# Reading antibody mutations against an acyl carrier protein

The surface covered by this antibody Fv was a helix and its neighboring loops on an acyl carrier protein from a Gemmatimonadales bacterium. Hydrophobic side chains lay at its center, with polar and acidic groups around them.

Target sequence: MGDESRISSRVRQLLAQVLDVPPDSIGPGFSADSTGGWTSLNHLMLVSQLESEFEVVFSNQEIGELTSFTAIIEALGRRLDAGT

Starting antibody: VH: DVQLQESGPSLVKPSQTLSLTCSVTGDSVASGHWSWIRKFPGNRLEYMGYVLLRGRTDYNPSLKSRISITRDTSKNQYYLDLNSVTTEDTATYYCANVKLNYWGQGTLVTVSA VL: DIVLTQSPATLSVTPGNSVSLSCRASQSIRNNLHWYQQKSHESPRLLIKAASTLVSGIPSRFSGSGSGTDFTLSINSVETEDFGMYFCQQERGLPPTFGGGTKLEIK

The two are predicted to dock like this:
């Protein structure tokens, strides 16, 4: 909980950079379905940048589930909250 | 600015491995996403595959287990290995970033006995 | 694979006239189509991204339109420097794929 706003802010920046959209357009409903620029290639780039930024490794199943702003935040929360 | 330069042999015999190097200047290989593209005689372009951050790779299924893309971040280079080549692999090979806004100049590789 | 079909294969034009180049996708790629120019002995250059967004530094005589499966690159008042190959490319599906190209040549 303590760094959730930092995690959210960082994820928003990465999404905006990879998808070439304004950061302000990224809210709780932001998803691959709602965003035309969220292509398969951009998805793999996004996952790679998330892994690098947060020093995590996602499984292939998790990669397929990282399709919204909130899903990404939740997945990172689980990984970074190891031991909670 | 970012510049990419291909290097390697211009002639390879059938059944051998085609090995190419891309040297990157103006950006870090470690922090970018890098690809290999080829253009066949007759102007058909093929996206061969890419290496992403931390070394994750993905390859065109048409190349299956014949292709390997690797990198050496200490040399700021990344590489293409294409195994078991045939004359059908004759093409101009380009290195590029994954989004294809930066391209090398291309290198013609001929596969011939 | 998502197939991109470009037409015509060759387009002859007198400098000063306008042209349109077609790219058709085998399935919807929304607006995820990009246009490249490749002149003789050069590497490809990105002109238009996301169907209609002109890349910084590209002359405004280039424009793109379309969505779904049908896309058009337009060049208003073709200049002699515009002759060469034009390719469309998509990354909506993997692997990314290219069209077969349109050669723009002097009439």
């Amino acid at each position: 909980m303590g760094d959730e706003s930092r995690i959210s802010s960082r994820v928003r920046q990465l999404l905006a950079q990879v998808l070439d959209v304004p950061p302000d357009s990224i809210g709780p409903g932001f998803s691959a379905d709602s965003t035309g620029g969220w292509t398969s290639l951009n998805h793999l780039m996004l996952v790679s940048q998330l892994e690098s930024e947060f020093e995590v490794v996602f499984s292939n199943q998790e990669i397929g589930e990282l399709t919204s702003f909130t899903a990404i935040i939740e997945a990172l929360g689980r990984r970074l909250d190891a031991g909670t | 600015d970012v510049q990419l330069q291909e290097s390697g042999p211009s002639l390879v015999k059938p059944s051998q491995t085609l090995s190419l190097t891309c040297s990157v200047t103006g950006d870090s290989v470690a922090s970018g996403h890098w690809s290999w593209i080829r253009k066949f005689p007759g102007n058909r372009l093929e996206y061969m595959g890419y290496v992403l951050l931390r070394g994750r790779t993905d390859y065109n299924p048409s190349l299956k287990s014949r292709i390997s893309i690797t990198r050496d971040t200490s040399k700021n280079q990344y590489y293409l290995d294409l195994n078991s080549v045939t004359t059908e692999d004759t093409a101009t090979y380009y290195c590029a970033n994954v989004k294809l806004n930066y391209w090398g100049q291309g290198t013609l590789v001929t596969v011939s006995a | 694979d998502i197939v991109l079909t470009q037409s015509p294969a060759t387009l002859s034009v007198t400098p000063g006239n306008s042209v349109s180049l077609s790219c058709r996708a085998s399935q919807s790629i929304r607006n995820n189509l990009h246009w490249y120019q490749q002149k003789s002995h050069e590497s490809p250059r990105l002109l238009i991204k996301a169907a209609s967004t002109l890349v910084s530094g590209i002359p405004s005589r280039f424009s793109g339109s379309g969505s779904g499966t049908d896309f058009t690159l337009s060049i208003n008042s073709v200049e002699t420097e515009d002759f060469g190959m034009y390719f469309c490319q998509q990354e909506r599906g993997l692997p990314p794929t290219f069209g077969g190209g349109t050669k723009l040549e002097i009439k």

Residues marked HC or LC belong to the antibody's heavy or light chain, and unmarked residues to the target. Numbering runs sequentially along each chain rather than following an antibody scheme. All structures and effects on binding came from calculation, not from experiment.

In the starting model, the HC loops met the helix from Leu41 to Ser52, including the hydrophobic Leu41, Leu44 and Met45. The LC lay mainly against the stretch from Gly36 to Leu41. Each mutant was built on, and compared with, the best design so far, called the reference.

## HC L53P and LC E91G

Together, HC L53P and LC E91G lowered predicted affinity sharply. HC Leu53 had rested on Ser48, Gln49 and Ser52, and LC Glu91 on Thr39 and Leu41. The mutant could not be placed reliably, so its contacts were unknown. Proline restricts a loop's backbone and glycine removes a side chain altogether, so either could have been responsible.

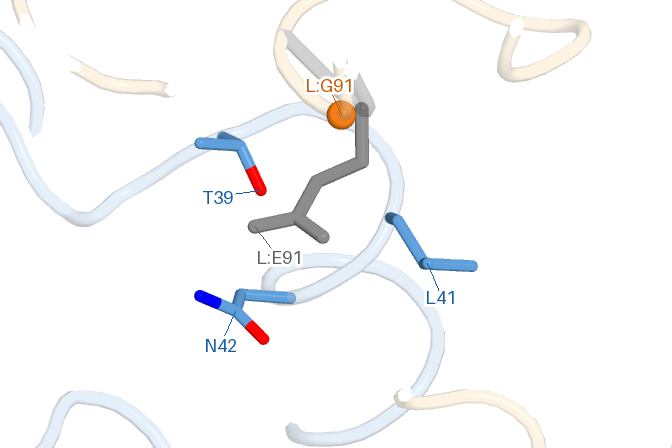
LC E91G, laid onto the reference pose near Thr39, Leu41 and Asn42, with the old side chain in gray, the new residue in orange and the target in blue. The close-ups each come from a single predicted structure, whose polar contacts are dashed; the text goes by what most predictions agree on, which may be fewer bonds.

## LC E91K and LC G93K

Predicted affinity was also far lower with LC E91K and LC G93K, again without a dependable binding mode. The first reversed a charge beside Thr39 and Leu41, and the second put a long side chain where glycine had only grazed Ser40. Two new positive charges may have been too much for this part of CDR-L3, but their effects could not be separated.

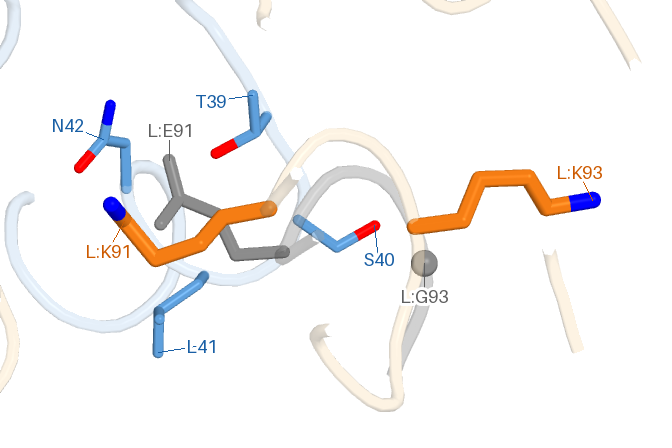
LC E91K and LC G93K beside Thr39, Ser40, Leu41 and Asn42.

## HC L53Y

On its own, HC L53Y caused a large drop in predicted affinity. Leucine had fitted against Ser48, Gln49 and Ser52, whereas the tyrosine mutant had no trustworthy placement on the target. A large, rigid ring was plausibly hard to accommodate so close to the helix.

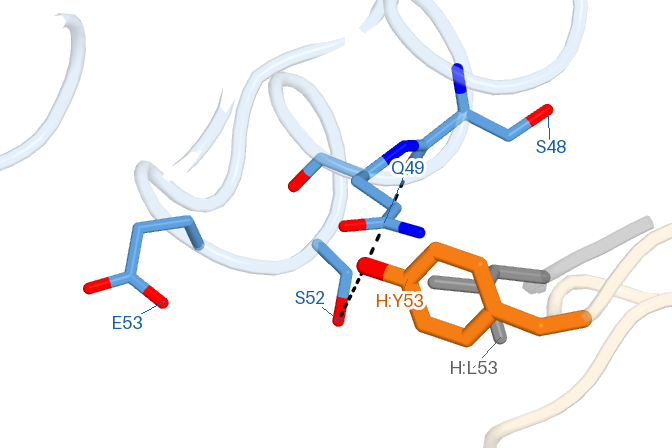
HC L53Y near Ser48, Gln49, Ser52 and Glu53.

## HC R54K

HC R54K left predicted affinity about the same. Arginine had leaned on Glu51 and Ser52, while lysine kept only the latter contact, and HC Leu53 lost its own contact with Ser52. Exchanging one long, positive side chain for another seemed to matter little, and the starting design remained the reference.

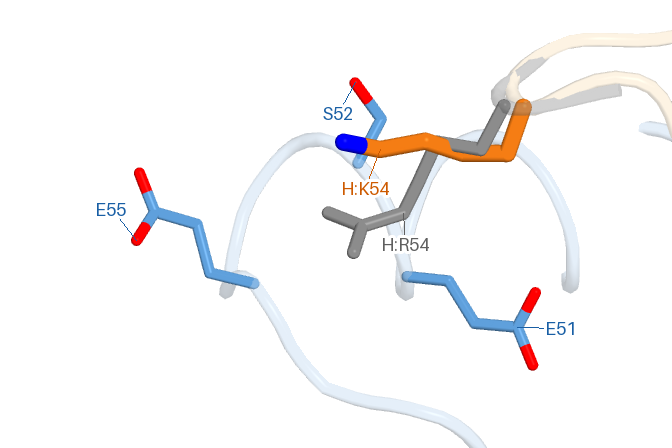
HC R54K alongside Glu51, Ser52 and Glu55.

## LC R30K

With LC R30K, predicted affinity hardly moved. Arginine had brushed Ala32, Asp33, Thr35 and Gly36, and lysine brushed all but Thr35. The charge was preserved and the contacts were marginal, which probably explained the indifference. The mutation was not kept.

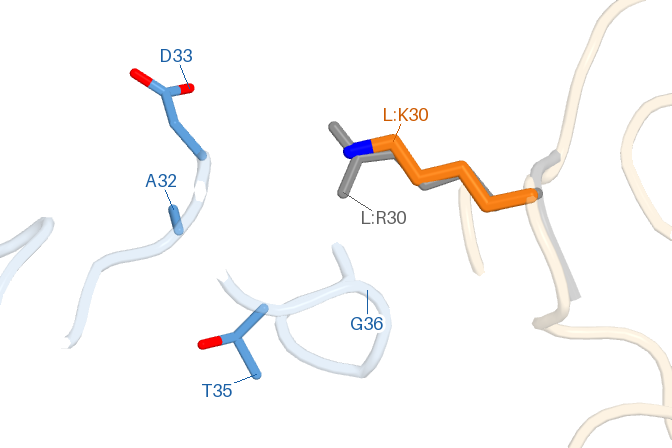
LC R30K near Ala32, Asp33, Thr35 and Gly36.

## HC H33L and LC N32D

The combination of HC H33L and LC N32D made no appreciable difference to predicted affinity. HC Leu33 stayed against Met45 but could not make histidine's hydrogen bond to Gln49. LC Asp32 stayed against Thr39 but lost the bond to the Gly36 backbone, as expected when an amide donor becomes a carboxylate.

LC Arg92 also let go of Gly36, and the salt bridge from LC Lys49 to Asp20 disappeared. Meanwhile, LC Glu91 gained a hydrogen bond to Thr39 and backbone bonds to Ser40 and Leu41. Gains may have offset losses, so the result did not show either mutation to be harmless alone. Neither was adopted.

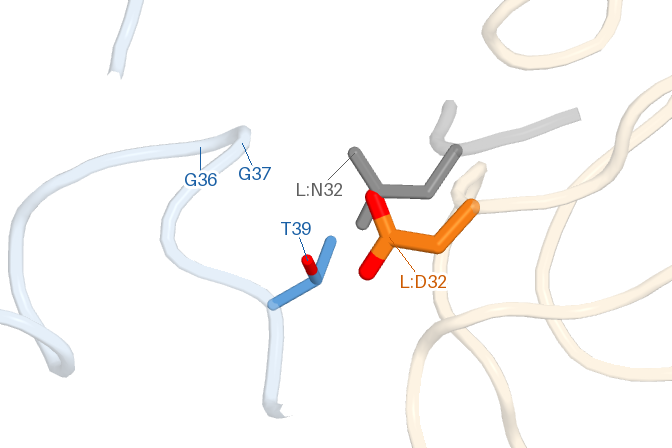
LC N32D next to Gly36, Gly37 and Thr39.

## LC E91D

Predicted affinity was lower for LC E91D. Glutamate had lain against Thr39 and Leu41, whereas aspartate, one carbon shorter, made only a hydrogen bond from its backbone to Thr39. LC Arg92 lost a backbone bond to Ser40, LC Leu94 left Leu44, and HC Leu53 left Ser52. Since the charge was unchanged, the length of glutamate appeared to help seat this loop.

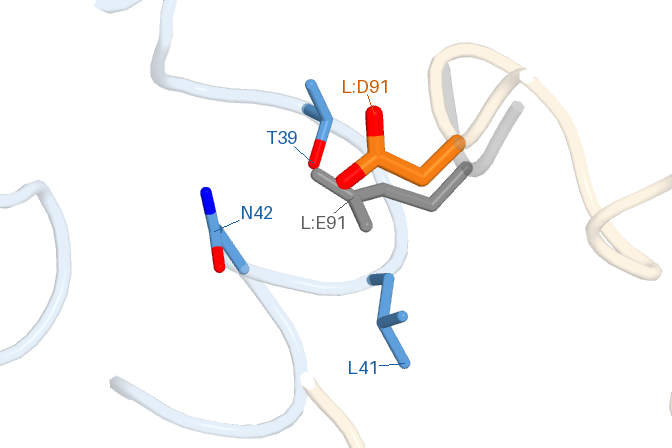
LC E91D beside Thr39, Leu41 and Asn42.

## HC Y50F

HC Y50F raised predicted affinity and became the new reference. Both rings packed against Leu41 and Leu44, and HC Asp58 now reached Leu44 too. The tyrosine hydroxyl had shown no hydrogen bond to the target. Burying an unpartnered polar group is costly, so removing it probably suited this hydrophobic patch while preserving the aromatic contact.

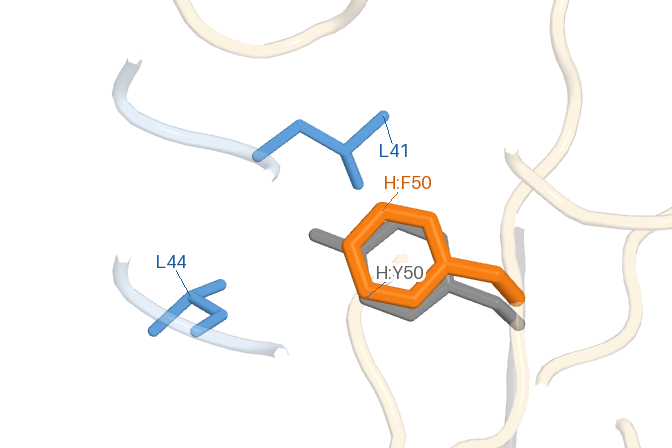
HC Y50F against Leu41 and Leu44.

## HC R54S

Adding HC R54S gave higher predicted affinity again. In the reference, arginine lay along Glu51 and Ser52 and bonded to the Glu51 backbone. Serine instead sat against Ser48 and hydrogen-bonded to Glu51. LC Glu91 gained a backbone bond to Thr39, although HC Leu53 lost Ser48 and Gln49.

A short hydroxyl side chain may have fitted better than arginine or lysine, with less flexibility to give up on binding. The reference now carried HC Y50F and HC R54S.

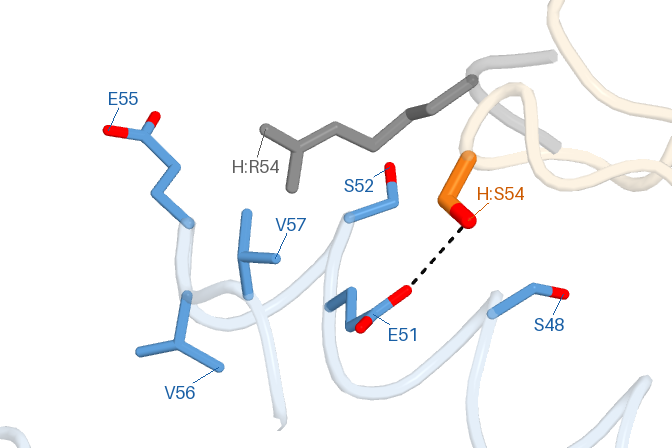
HC R54S near Ser48, Glu51, Ser52 and Glu55.

## LC N31M

Predicted affinity was essentially unchanged by LC N31M, which was set aside. Neither asparagine nor methionine made lasting contact with the target, so the added hydrophobic surface apparently had nothing to work against.

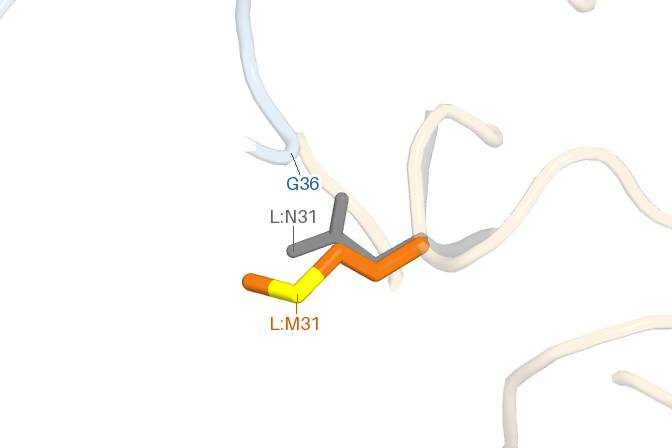
LC N31M in the vicinity of Gly36.

## LC G93L

LC G93L produced much the same predicted affinity as the reference and was not retained. Like glycine, leucine only skimmed Ser40, and the backbone bond from LC Glu91 to Thr39 was lost. The position evidently had room for a side chain but offered this one no useful partner.

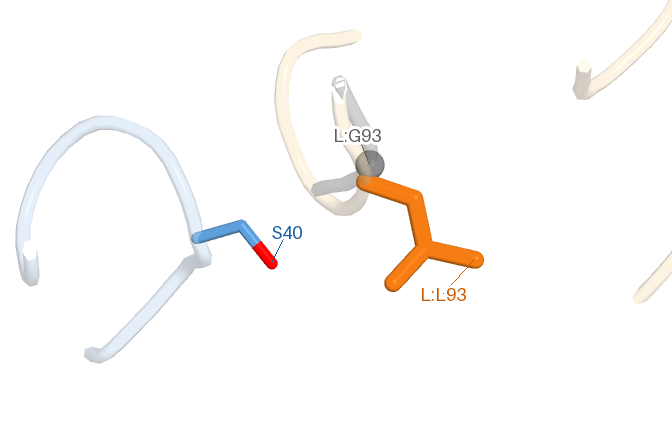
LC G93L beside Ser40.

## HC R56N and LC N32L

Pairing HC R56N with LC N32L made predicted affinity much lower. HC Arg56 had packed against Glu51, formed a salt bridge with it and bonded to the Phe58 backbone. The shorter, neutral asparagine made no persistent contact. LC Leu32 kept Thr39 but could not bond to Gly36.

Hydrogen bonds from HC Ser54 to Glu51, LC Glu91 to Thr39 and LC Arg92 to Gly36 also went. HC Leu53 regained Ser48 and Gln49, and the HC Ser54 backbone bonded to Ser48, evidently without compensating. Both chains lost polar contacts, so the drop could not be assigned to one mutation.

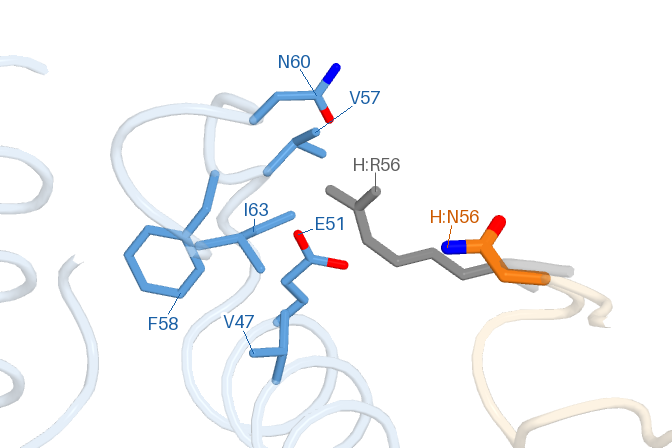
HC R56N near Val47, Glu51, Val57 and Phe58.

## HC H33L

Introduced alone, HC H33L reduced predicted affinity greatly. Histidine had packed against Met45 and Gln49 and hydrogen-bonded to the latter, while leucine retained only Met45. HC Leu52 lost Met45 and HC Ser54 lost Ser48, though HC Leu53 gained Ser48.

Histidine seemed suited to this boundary between hydrophobic and polar surface. Yet the same mutation had been tolerated alongside LC N32D in the starting design. The extra LC bonds in that mutant, or its different CDR-H2, may have masked the cost.

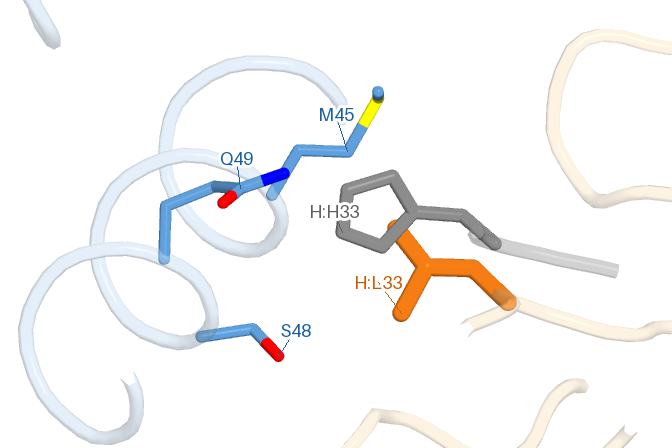
HC H33L against Met45, Ser48 and Gln49.

## HC S54R and LC N32M

The mutant carrying HC S54R and LC N32M had lower predicted affinity. The restored arginine returned to Glu51 and Ser52, while HC Arg56 lost its packing against Glu51 and its bond to Phe58. LC Met32 touched Gly37 and Thr39, but neither it nor LC Arg92 bonded to Gly36. HC Leu53 recovered Ser48 and Gln49, and LC Glu91 gained a hydrogen bond to Thr39.

The two arginines may have competed for space around Glu51. That would agree with the earlier benefit of serine, although the LC mutation could also have contributed.

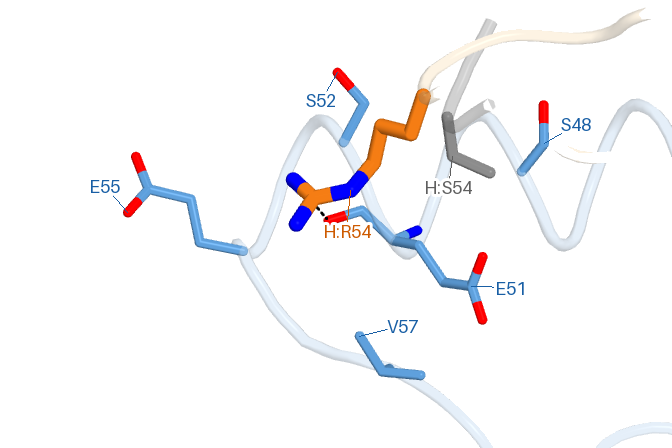
HC S54R near Ser48, Glu51, Ser52 and Glu55.

## HC L53I and LC R92H

Predicted affinity rose with HC L53I and LC R92H, and both were carried forward. In the reference, HC Leu53 touched only Ser52, whereas isoleucine covered Ser48, Gln49 and Ser52. LC His92 gave up arginine's bond to Gly36 but kept both backbone hydrogen bonds to Ser40, which do not require a particular side chain.

Isoleucine, branched close to its backbone, may have fitted the helix more snugly without tyrosine's bulk. Neither mutation was tested alone, however, so the credit belonged to the pair.

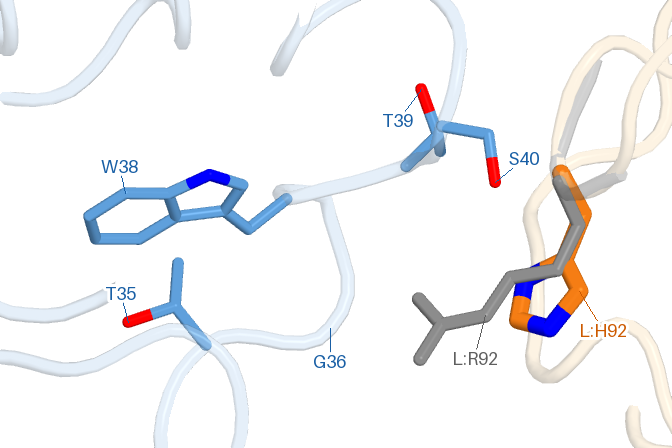
LC R92H beside Thr35, Gly36, Trp38, Thr39 and Ser40.

## HC R56F

HC R56F lowered predicted affinity. Phenylalanine reached Leu44 but gave up the salt bridge with Glu51 and the bond to the Phe58 backbone. HC Ser54 lost its bond to Glu51, and HC Asp58 and LC Leu94 both left Leu44, while HC Val98 gained Leu41. As the asparagine mutant had also suggested, this site seemed to need a long, positive hydrogen-bond donor.

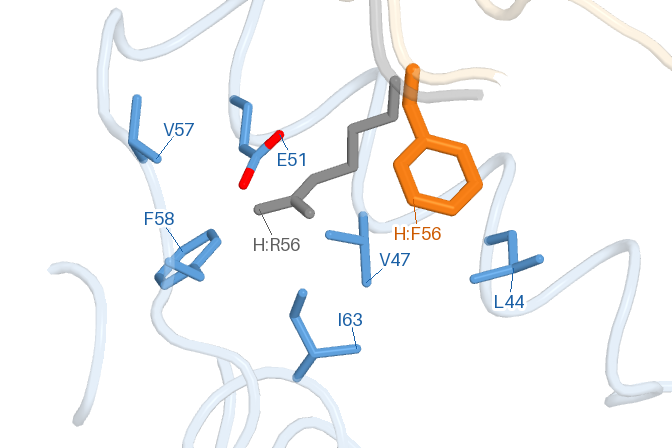
HC R56F near Leu44, Val47, Glu51 and Phe58.

## What the predictions favored on this surface

The best design combined HC Y50F, HC L53I, HC R54S and LC R92H. Its predicted affinity was far higher than that of the starting antibody, and its interface was modelled with confidence.

Final antibody: VH: DVQLQESGPSLVKPSQTLSLTCSVTGDSVASGHWSWIRKFPGNRLEYMGFVLISGRTDYNPSLKSRISITRDTSKNQYYLDLNSVTTEDTATYYCANVKLNYWGQGTLVTVSA VL: DIVLTQSPATLSVTPGNSVSLSCRASQSIRNNLHWYQQKSHESPRLLIKAASTLVSGIPSRFSGSGSGTDFTLSINSVETEDFGMYFCQQEHGLPPTFGGGTKLEIK

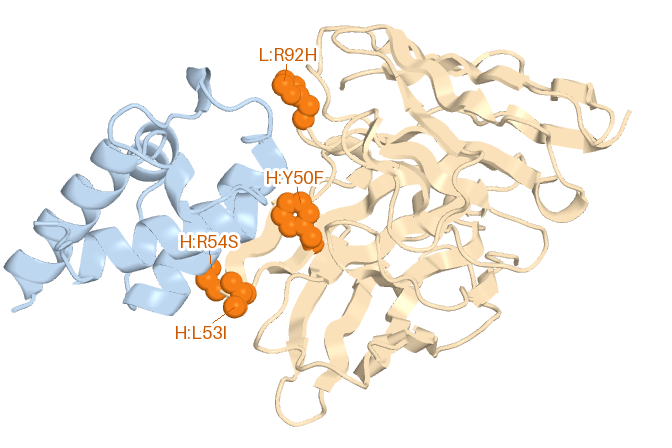
The whole final complex, with the target in pale blue, the antibody in pale orange and the side chains changed from the start as orange spheres.

At the center, the predictions favored nonpolar cover for Leu41, Leu44 and Met45. Phenylalanine was preferred to tyrosine at HC 50, supported by the unmutated HC Leu52, HC Val98 and LC Leu94. Farther along the helix, they favored histidine at HC 33 to bridge Met45 and Gln49, and a compact aliphatic side chain at HC 53. Glu51 was best served by a small serine at HC 54 beside a long, charged arginine at HC 56.

On the LC side, the favored design kept glutamate at LC 91 against Leu41, backbone bonds from LC 92 to Ser40, and asparagine at LC 32 bonded to Gly36, though that asparagine was never changed alone. The bonds from HC Lys99 to Asn42 and LC Lys49 to Asp20 also remained, but neither lysine was varied. The mutations tried at LC 30, 31 and 93 brought no gain.

The predictions argued against a bulky ring at HC 53, against shortening LC Glu91 and, less directly, against removing or reversing its charge. They also disfavored giving up the polar contacts to Gln49 and Glu51 for hydrophobic side chains.